# Minibinder mutations against restriction endonuclease subunit R

The target is restriction endonuclease subunit R from Bacteroidota, possibly a single domain of it.

Target sequence: MQLNFDNFNFQVKTENNRNIIFDIVRKKYVELTPEEWVRQHCLHQLIKNGFPPGRISVERNLPNSKKRYDVAYLNAEGKPSLLVECKAPKVVISQKTLNQVAGYISLWDVPNILLTNGLHHYFFSRINNKLEIVQEFPAISRISD

Starting binder sequence: MTSEENIRFLERKVAEGLERARRAIREGSSEEKVAREAQNFETLVIILTFKRLNPGLEVIVRL

This is the structural model for those sequences.
């Protein structure tokens, strides 16, 4: 299945009958699942789109919380200014997922959210009382702060 | 239009979007048309979800 990203080179190998993929942010091999395939494409695409690799964080907690995110871009002040929620390509976007995105915006005051299953991208950007939803993968120039 | 009127309007649009998606499947439309109608329906559900959670929020969708 062709994902809706640019083309990138990945380091994939088989170990103990499991496929693993090198994570260019965490600098280690992780299990290659359909969702991980989407996440790794997101990491490469973010970097190509101008997001500094040193400010991208993967599978860490939101500030002062046990809530974990998939991918975050941290602004110059170290705060999450973009959260990326990755789903496997065949996963239908659920009400639970949308409630989770709304929580990131409302509860954690994250101004930018990307929700993607690798085939469809939904970029949410909130400025004051306006929420814009765009069906494309963002460039760093689109990140409101 | 009141926030409640906006919600009811969006609910009607979601129902219309669902019917269009179902019709495309029922009529044996191309895979491309079926996918497009499904995505349009999904987008309407997203809009409605955010309007229900924050009725005062201005939601703008760019396709």

All structures and binding effects described here are predicted by computer, and none is measured.

## Trial 1: What does F to Y at position 50 of the binder do?

Prediction: The variant ranks lower than the starting design, which remains the current lead. F50, on the binder's second helix, rests against target V101, A102, I105, F124 and L131. With tyrosine, the model finds no reliable placement, perhaps because a hydroxyl suits this nonpolar patch poorly.

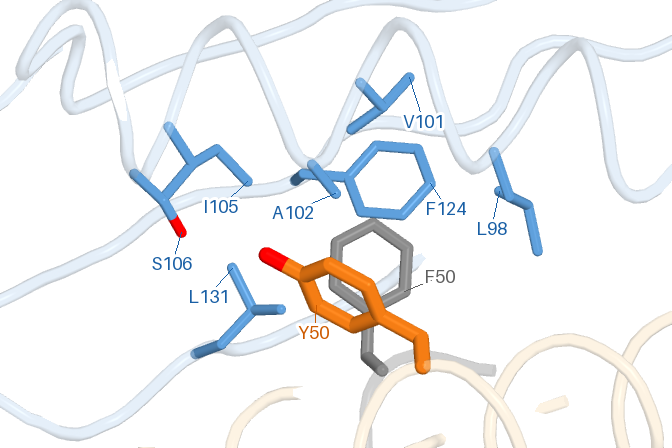
F to Y at position 50, old side chain gray and new orange, with target residues including V101, I105 and F124 in blue. Dashes in these pictures mark polar contacts in a single prediction; the text follows the consensus of the predictions, so the two can differ.

## Trial 2: What about L to H at position 57?

Prediction: Predicted affinity falls. The binder's loop residue L57 lies against target N129 and L131, while the histidine variant cannot be placed with confidence. A polar ring may be a poor partner for the target's leucine.

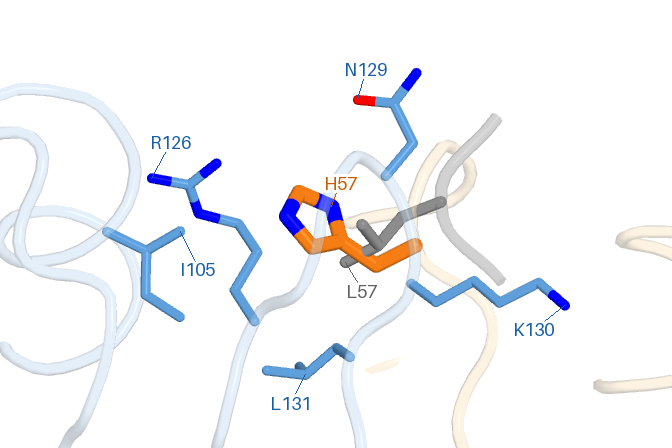
L to H at position 57, with target R126, N129 and L131.

## Trial 3: What if T to W at position 43 joins G to N at position 56?

Prediction: The pair ranks about level with the current lead and is not kept. Binder position 43 trades a hydrogen bond to target Q135 for packing against Y122, I133 and Q135. Position 56 loses its backbone hydrogen bond to target N129. Gains and losses may cancel.

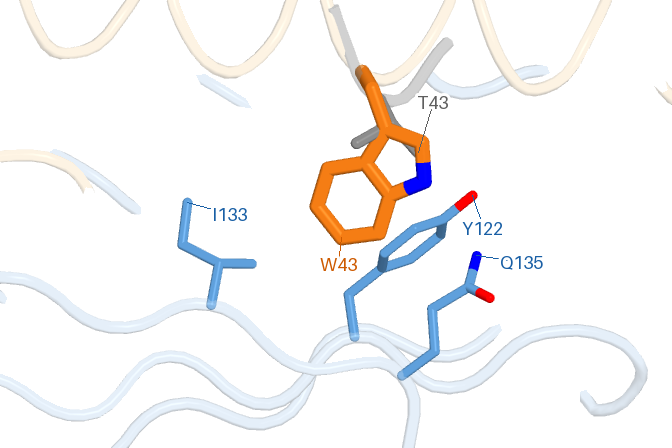
T to W at position 43, with target Y122, I133 and Q135.

## Trial 4: How do I to L at position 46 and G to E at position 56 fare?

Prediction: This variant is less likely to bind, by the model. In the current lead, I46 meets target L98, Y122 and F124, and the G56 backbone hydrogen-bonds to target N129. The variant has no dependable pose, and neither mutation can be blamed alone.

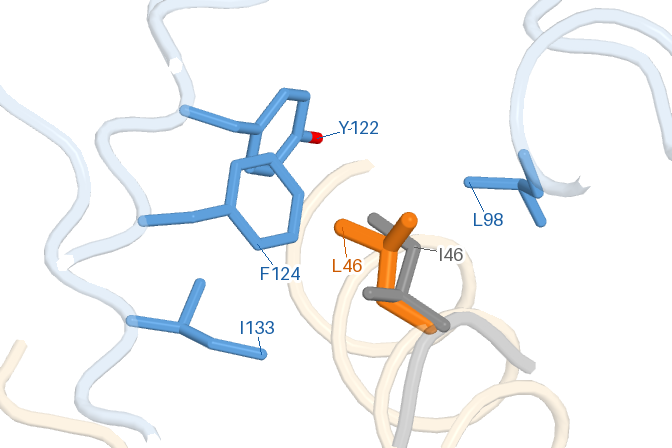
I to L at position 46, with target L98, Y122 and F124.

## Trial 5: What follows from L to V at position 53?

Prediction: Predicted affinity is about the same, so leucine stays. Binder L53 only grazes target N99 and A102, whereas valine settles against A102. Losses elsewhere, including the hydrogen bond from binder T43 to target Q135, may offset that gain.

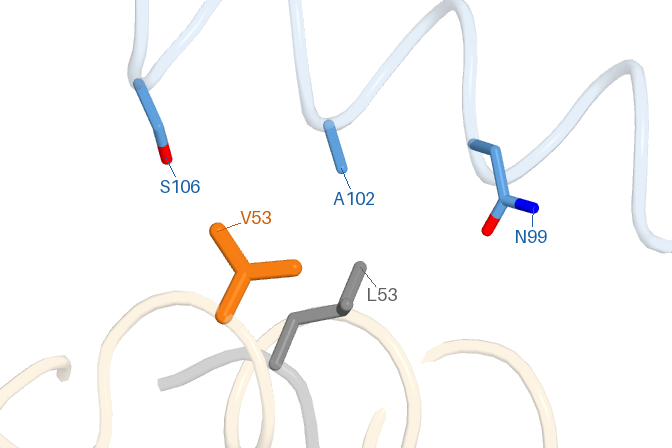
L to V at position 53, with target N99, A102 and S106.

## Trial 6: What does N to Q at position 54 do?

Prediction: The ranking hardly moves, and the current lead stands. Binder N54 brushes target R126, and glutamine brushes S106 instead. Neither amide appears to contribute much here.

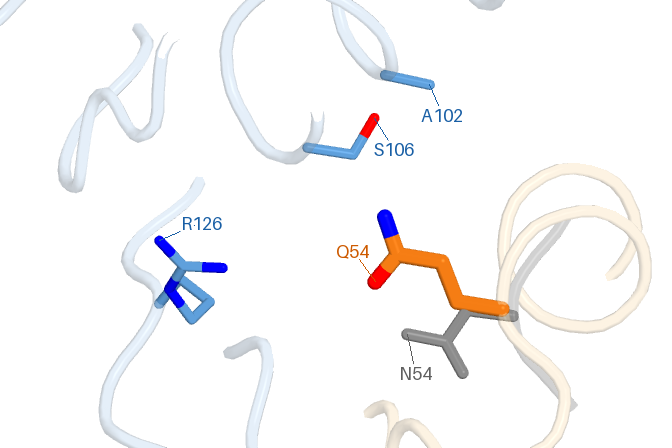
N to Q at position 54, with target A102, S106 and R126.

## Trial 7: What about F to M at position 50 with G to E at position 56?

Prediction: Predicted affinity rises, and this variant becomes the current lead. Binder M50 keeps phenylalanine's contacts with target V101, A102, F124 and L131 but loses I105. Binder E56 gives up the backbone hydrogen bond to target N129. Nearby, binder L53 now meets target A102, and binder N54 hydrogen-bonds to target S106. Flexible methionine may let the helix seat better, though neither mutation is tested alone.

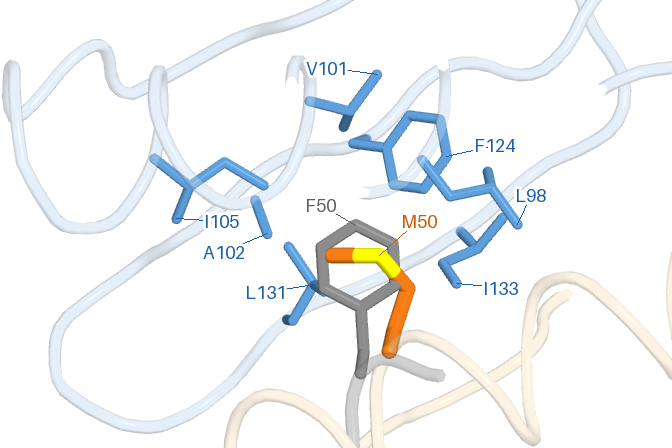
F to M at position 50, with target V101, A102, F124 and L131.

## Trial 8: How do N to L at position 54 and I to W at position 60 fare?

Prediction: The pair ranks far higher, and both mutations carry forward. Binder position 54 exchanges its hydrogen bond to target S106 for nonpolar contact with A102 and I105. On the binder's strand, W60 retains backbone hydrogen bonds to target L131 and I133 and extends its side-chain contact from K130 to E132 as well. Burying more nonpolar surface could explain the gain, but each mutation's share is unknown.

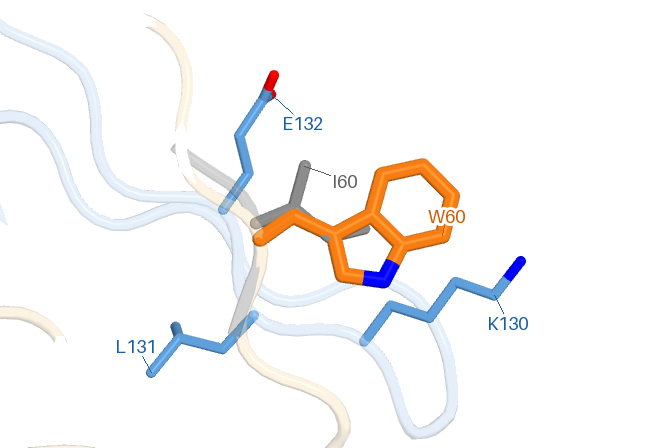
I to W at position 60, with target K130, L131 and E132.

## Trial 9: What follows from L to G at position 57?

Prediction: Predicted affinity falls sharply. Binder L57 sits against target R126, N129 and L131, and the glycine variant has no convincing placement. Glycine removes the side chain and can loosen a loop; as with histidine, the result suggests a need for nonpolar bulk here.

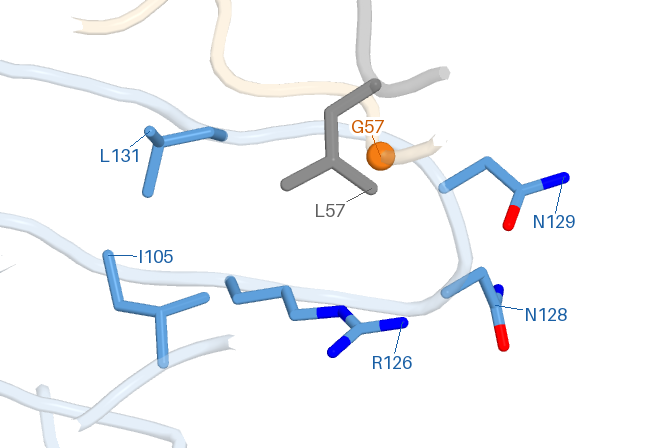
L to G at position 57, overlaid on the current lead's pose, with target R126, N129 and L131.

## Trial 10: What does I to G at position 47 do?

Prediction: The variant is far more likely to bind, by the model, and becomes the current lead. Binder I47 presses against target I133, which glycine scarcely reaches. Binder Q39 gains a hydrogen bond to target H120, and binder R62 regains a backbone bond to target I133 that is lost in trial 8. Glycine usually destabilizes helices, but removing bulk here may let the helix and strand fit the target better.

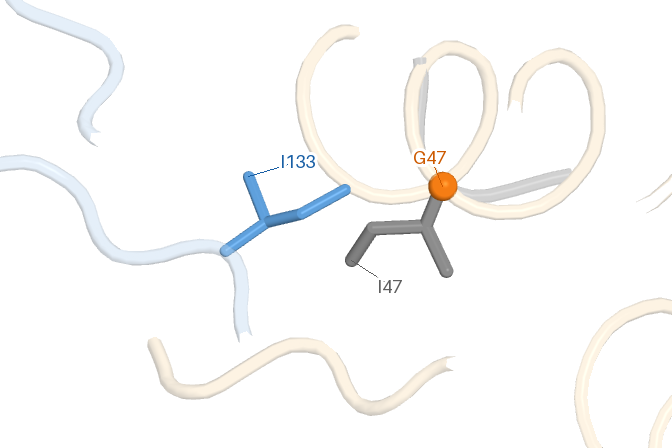
I to G at position 47, with target I133.

## Trial 11: What about L to Q at position 63?

Prediction: It ranks far lower than the current lead, and the model cannot settle on a pose. The binder's terminal L63 makes only glancing contact with target Q135, so the contacts do not explain the drop.

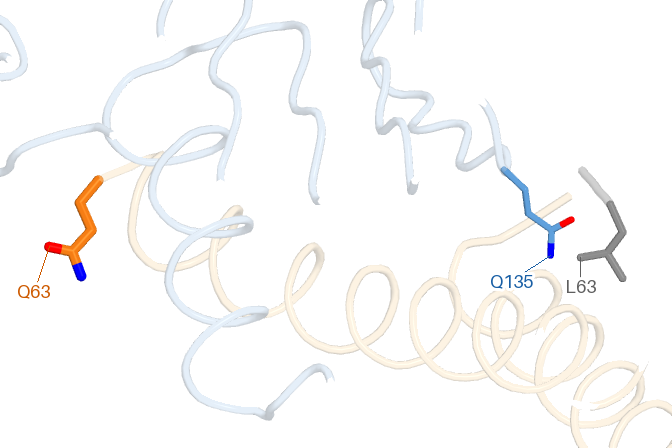
L to Q at position 63, overlaid on the current lead's pose, with target Q135.

## Trial 12: How does Q to N at position 39 fare?

Prediction: Predicted affinity holds roughly steady, and glutamine stays. Both amides touch and hydrogen-bond to target H120. The shorter asparagine adds a bond to target Y122, with no evident benefit.

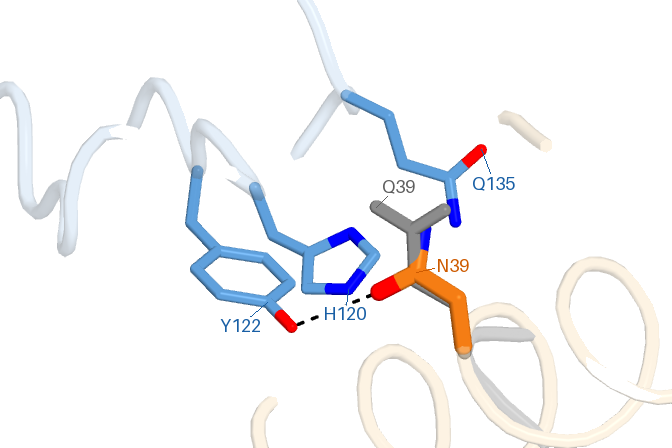
Q to N at position 39, with target H120, Y122 and Q135.

## Trial 13: What if M to I at position 50 joins E to N at position 58?

Prediction: The pair ranks about the same and is not adopted. Binder I50 keeps target V101 and F124 but loses methionine's reach to L98, A102, L131 and I133. Binder N58 loses packing against target K130 while preserving backbone bonds to N129 and L131. Those bonds and a still nonpolar position 50 may suffice.

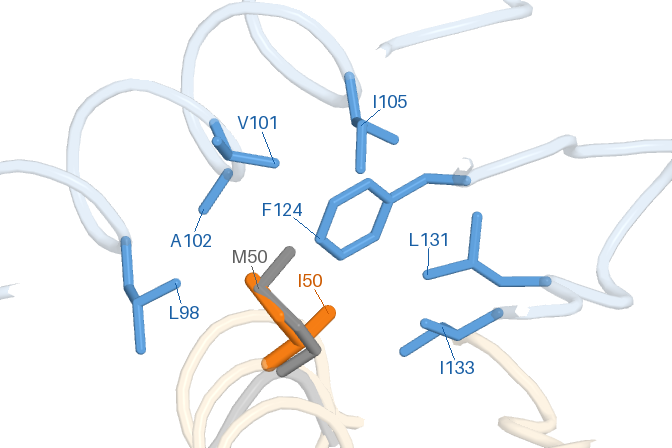
M to I at position 50, with target L98, V101, F124 and L131.

## Trial 14: What do Q to I at position 39 and L to I at position 57 do?

Prediction: Predicted affinity barely changes, so the current lead stands. Binder I39 still touches target H120, without the hydrogen bond. Binder I57 keeps target R126 and L131 and swaps N129 for K130, apparently supplying much the same nonpolar bulk as leucine.

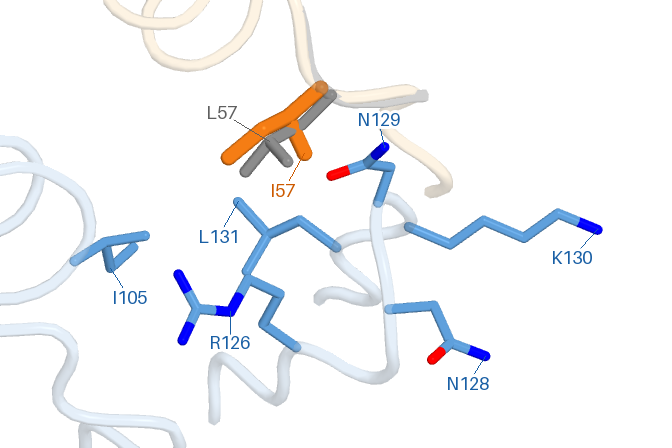
L to I at position 57, with target R126, K130 and L131.

## Trial 15: What follows from V to L at position 61?

Prediction: Predicted affinity is far lower, and no trustworthy pose emerges. Binder V61 only skims target I133, so contacts offer little explanation. Valine's branching near the backbone favors strands, and leucine may support this one less well.

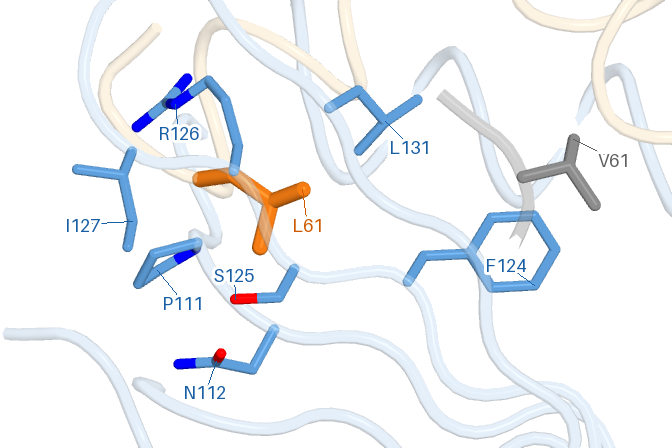
V to L at position 61, overlaid on the current lead's pose, with target F124, R126 and L131.

## Trial 16: What about E to D at position 56?

Prediction: The variant is about as likely to bind, by the model, and glutamate stays. Either acidic side chain has only marginal contact with target N129, so length seems to matter little.

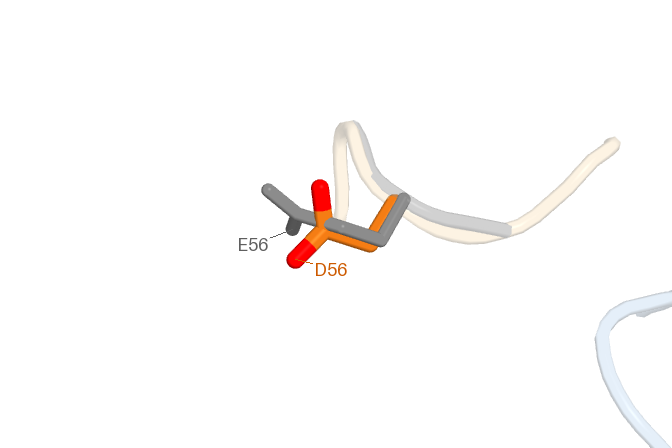
E to D at position 56, with no target residue close enough to draw.

## Trial 17: How does T to F at position 49 fare?

Prediction: It ranks about level with the current lead and is not kept. Threonine and phenylalanine both lean on target L98, so the larger ring finds no new partner. A salt bridge appears between binder E58 and target K130 without a clear advantage.

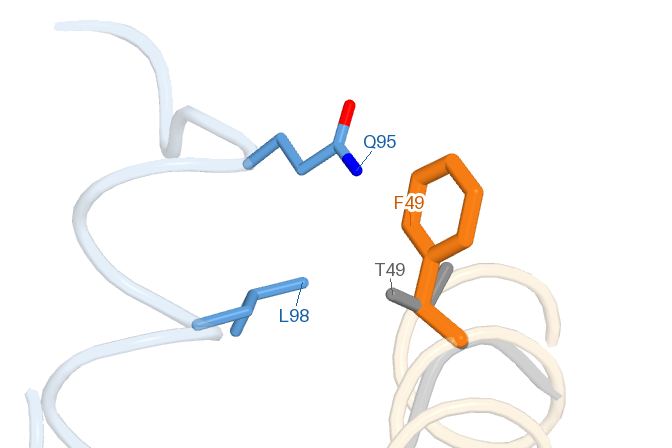
T to F at position 49, with target Q95 and L98.

## Which design ranks highest overall?

The design from trial 10 ranks far higher than the start, with a confidently predicted interface. It carries I to G at position 47, F to M at position 50, N to L at position 54, G to E at position 56 and I to W at position 60.

Final binder sequence: MTSEENIRFLERKVAEGLERARRAIREGSSEEKVAREAQNFETLVIGLTMKRLLPELEVWVRL

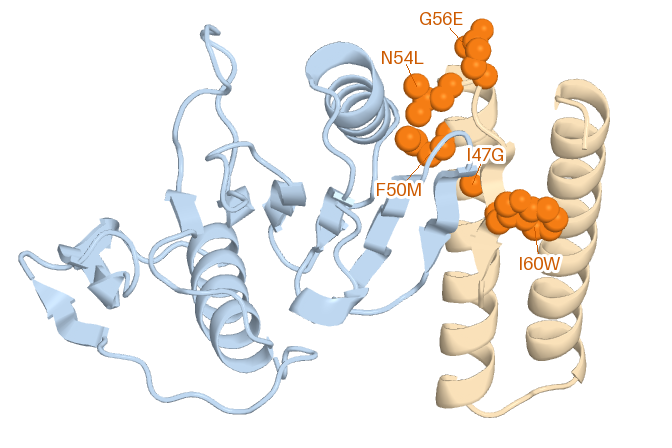
The whole final complex, target pale blue and binder pale orange, with side chains that differ from the start as orange spheres.

## What does this target want from a binder?

The predictions favor a nonpolar face, formed by binder I46, M50, L53 and L54, over the target patch around L98, V101, A102, I105 and F124. They also favor glycine over isoleucine at position 47, and leucine or isoleucine at position 57 against target L131. Polar binder residues Q39, N40, E42 and T43 add hydrogen bonds around target H120, Y122 and Q135.

Binder E58, W60 and R62 pair through their backbones with target N129, L131 and I133. Tryptophan at 60 is favored only as tested alongside L54, and its side-chain packing does not persist in the final model.

The predictions argue against tyrosine at binder position 50, histidine or glycine at 57, leucine at 61 and glutamine at 63. They favor keeping V61 and L63, even though both make little contact with the target.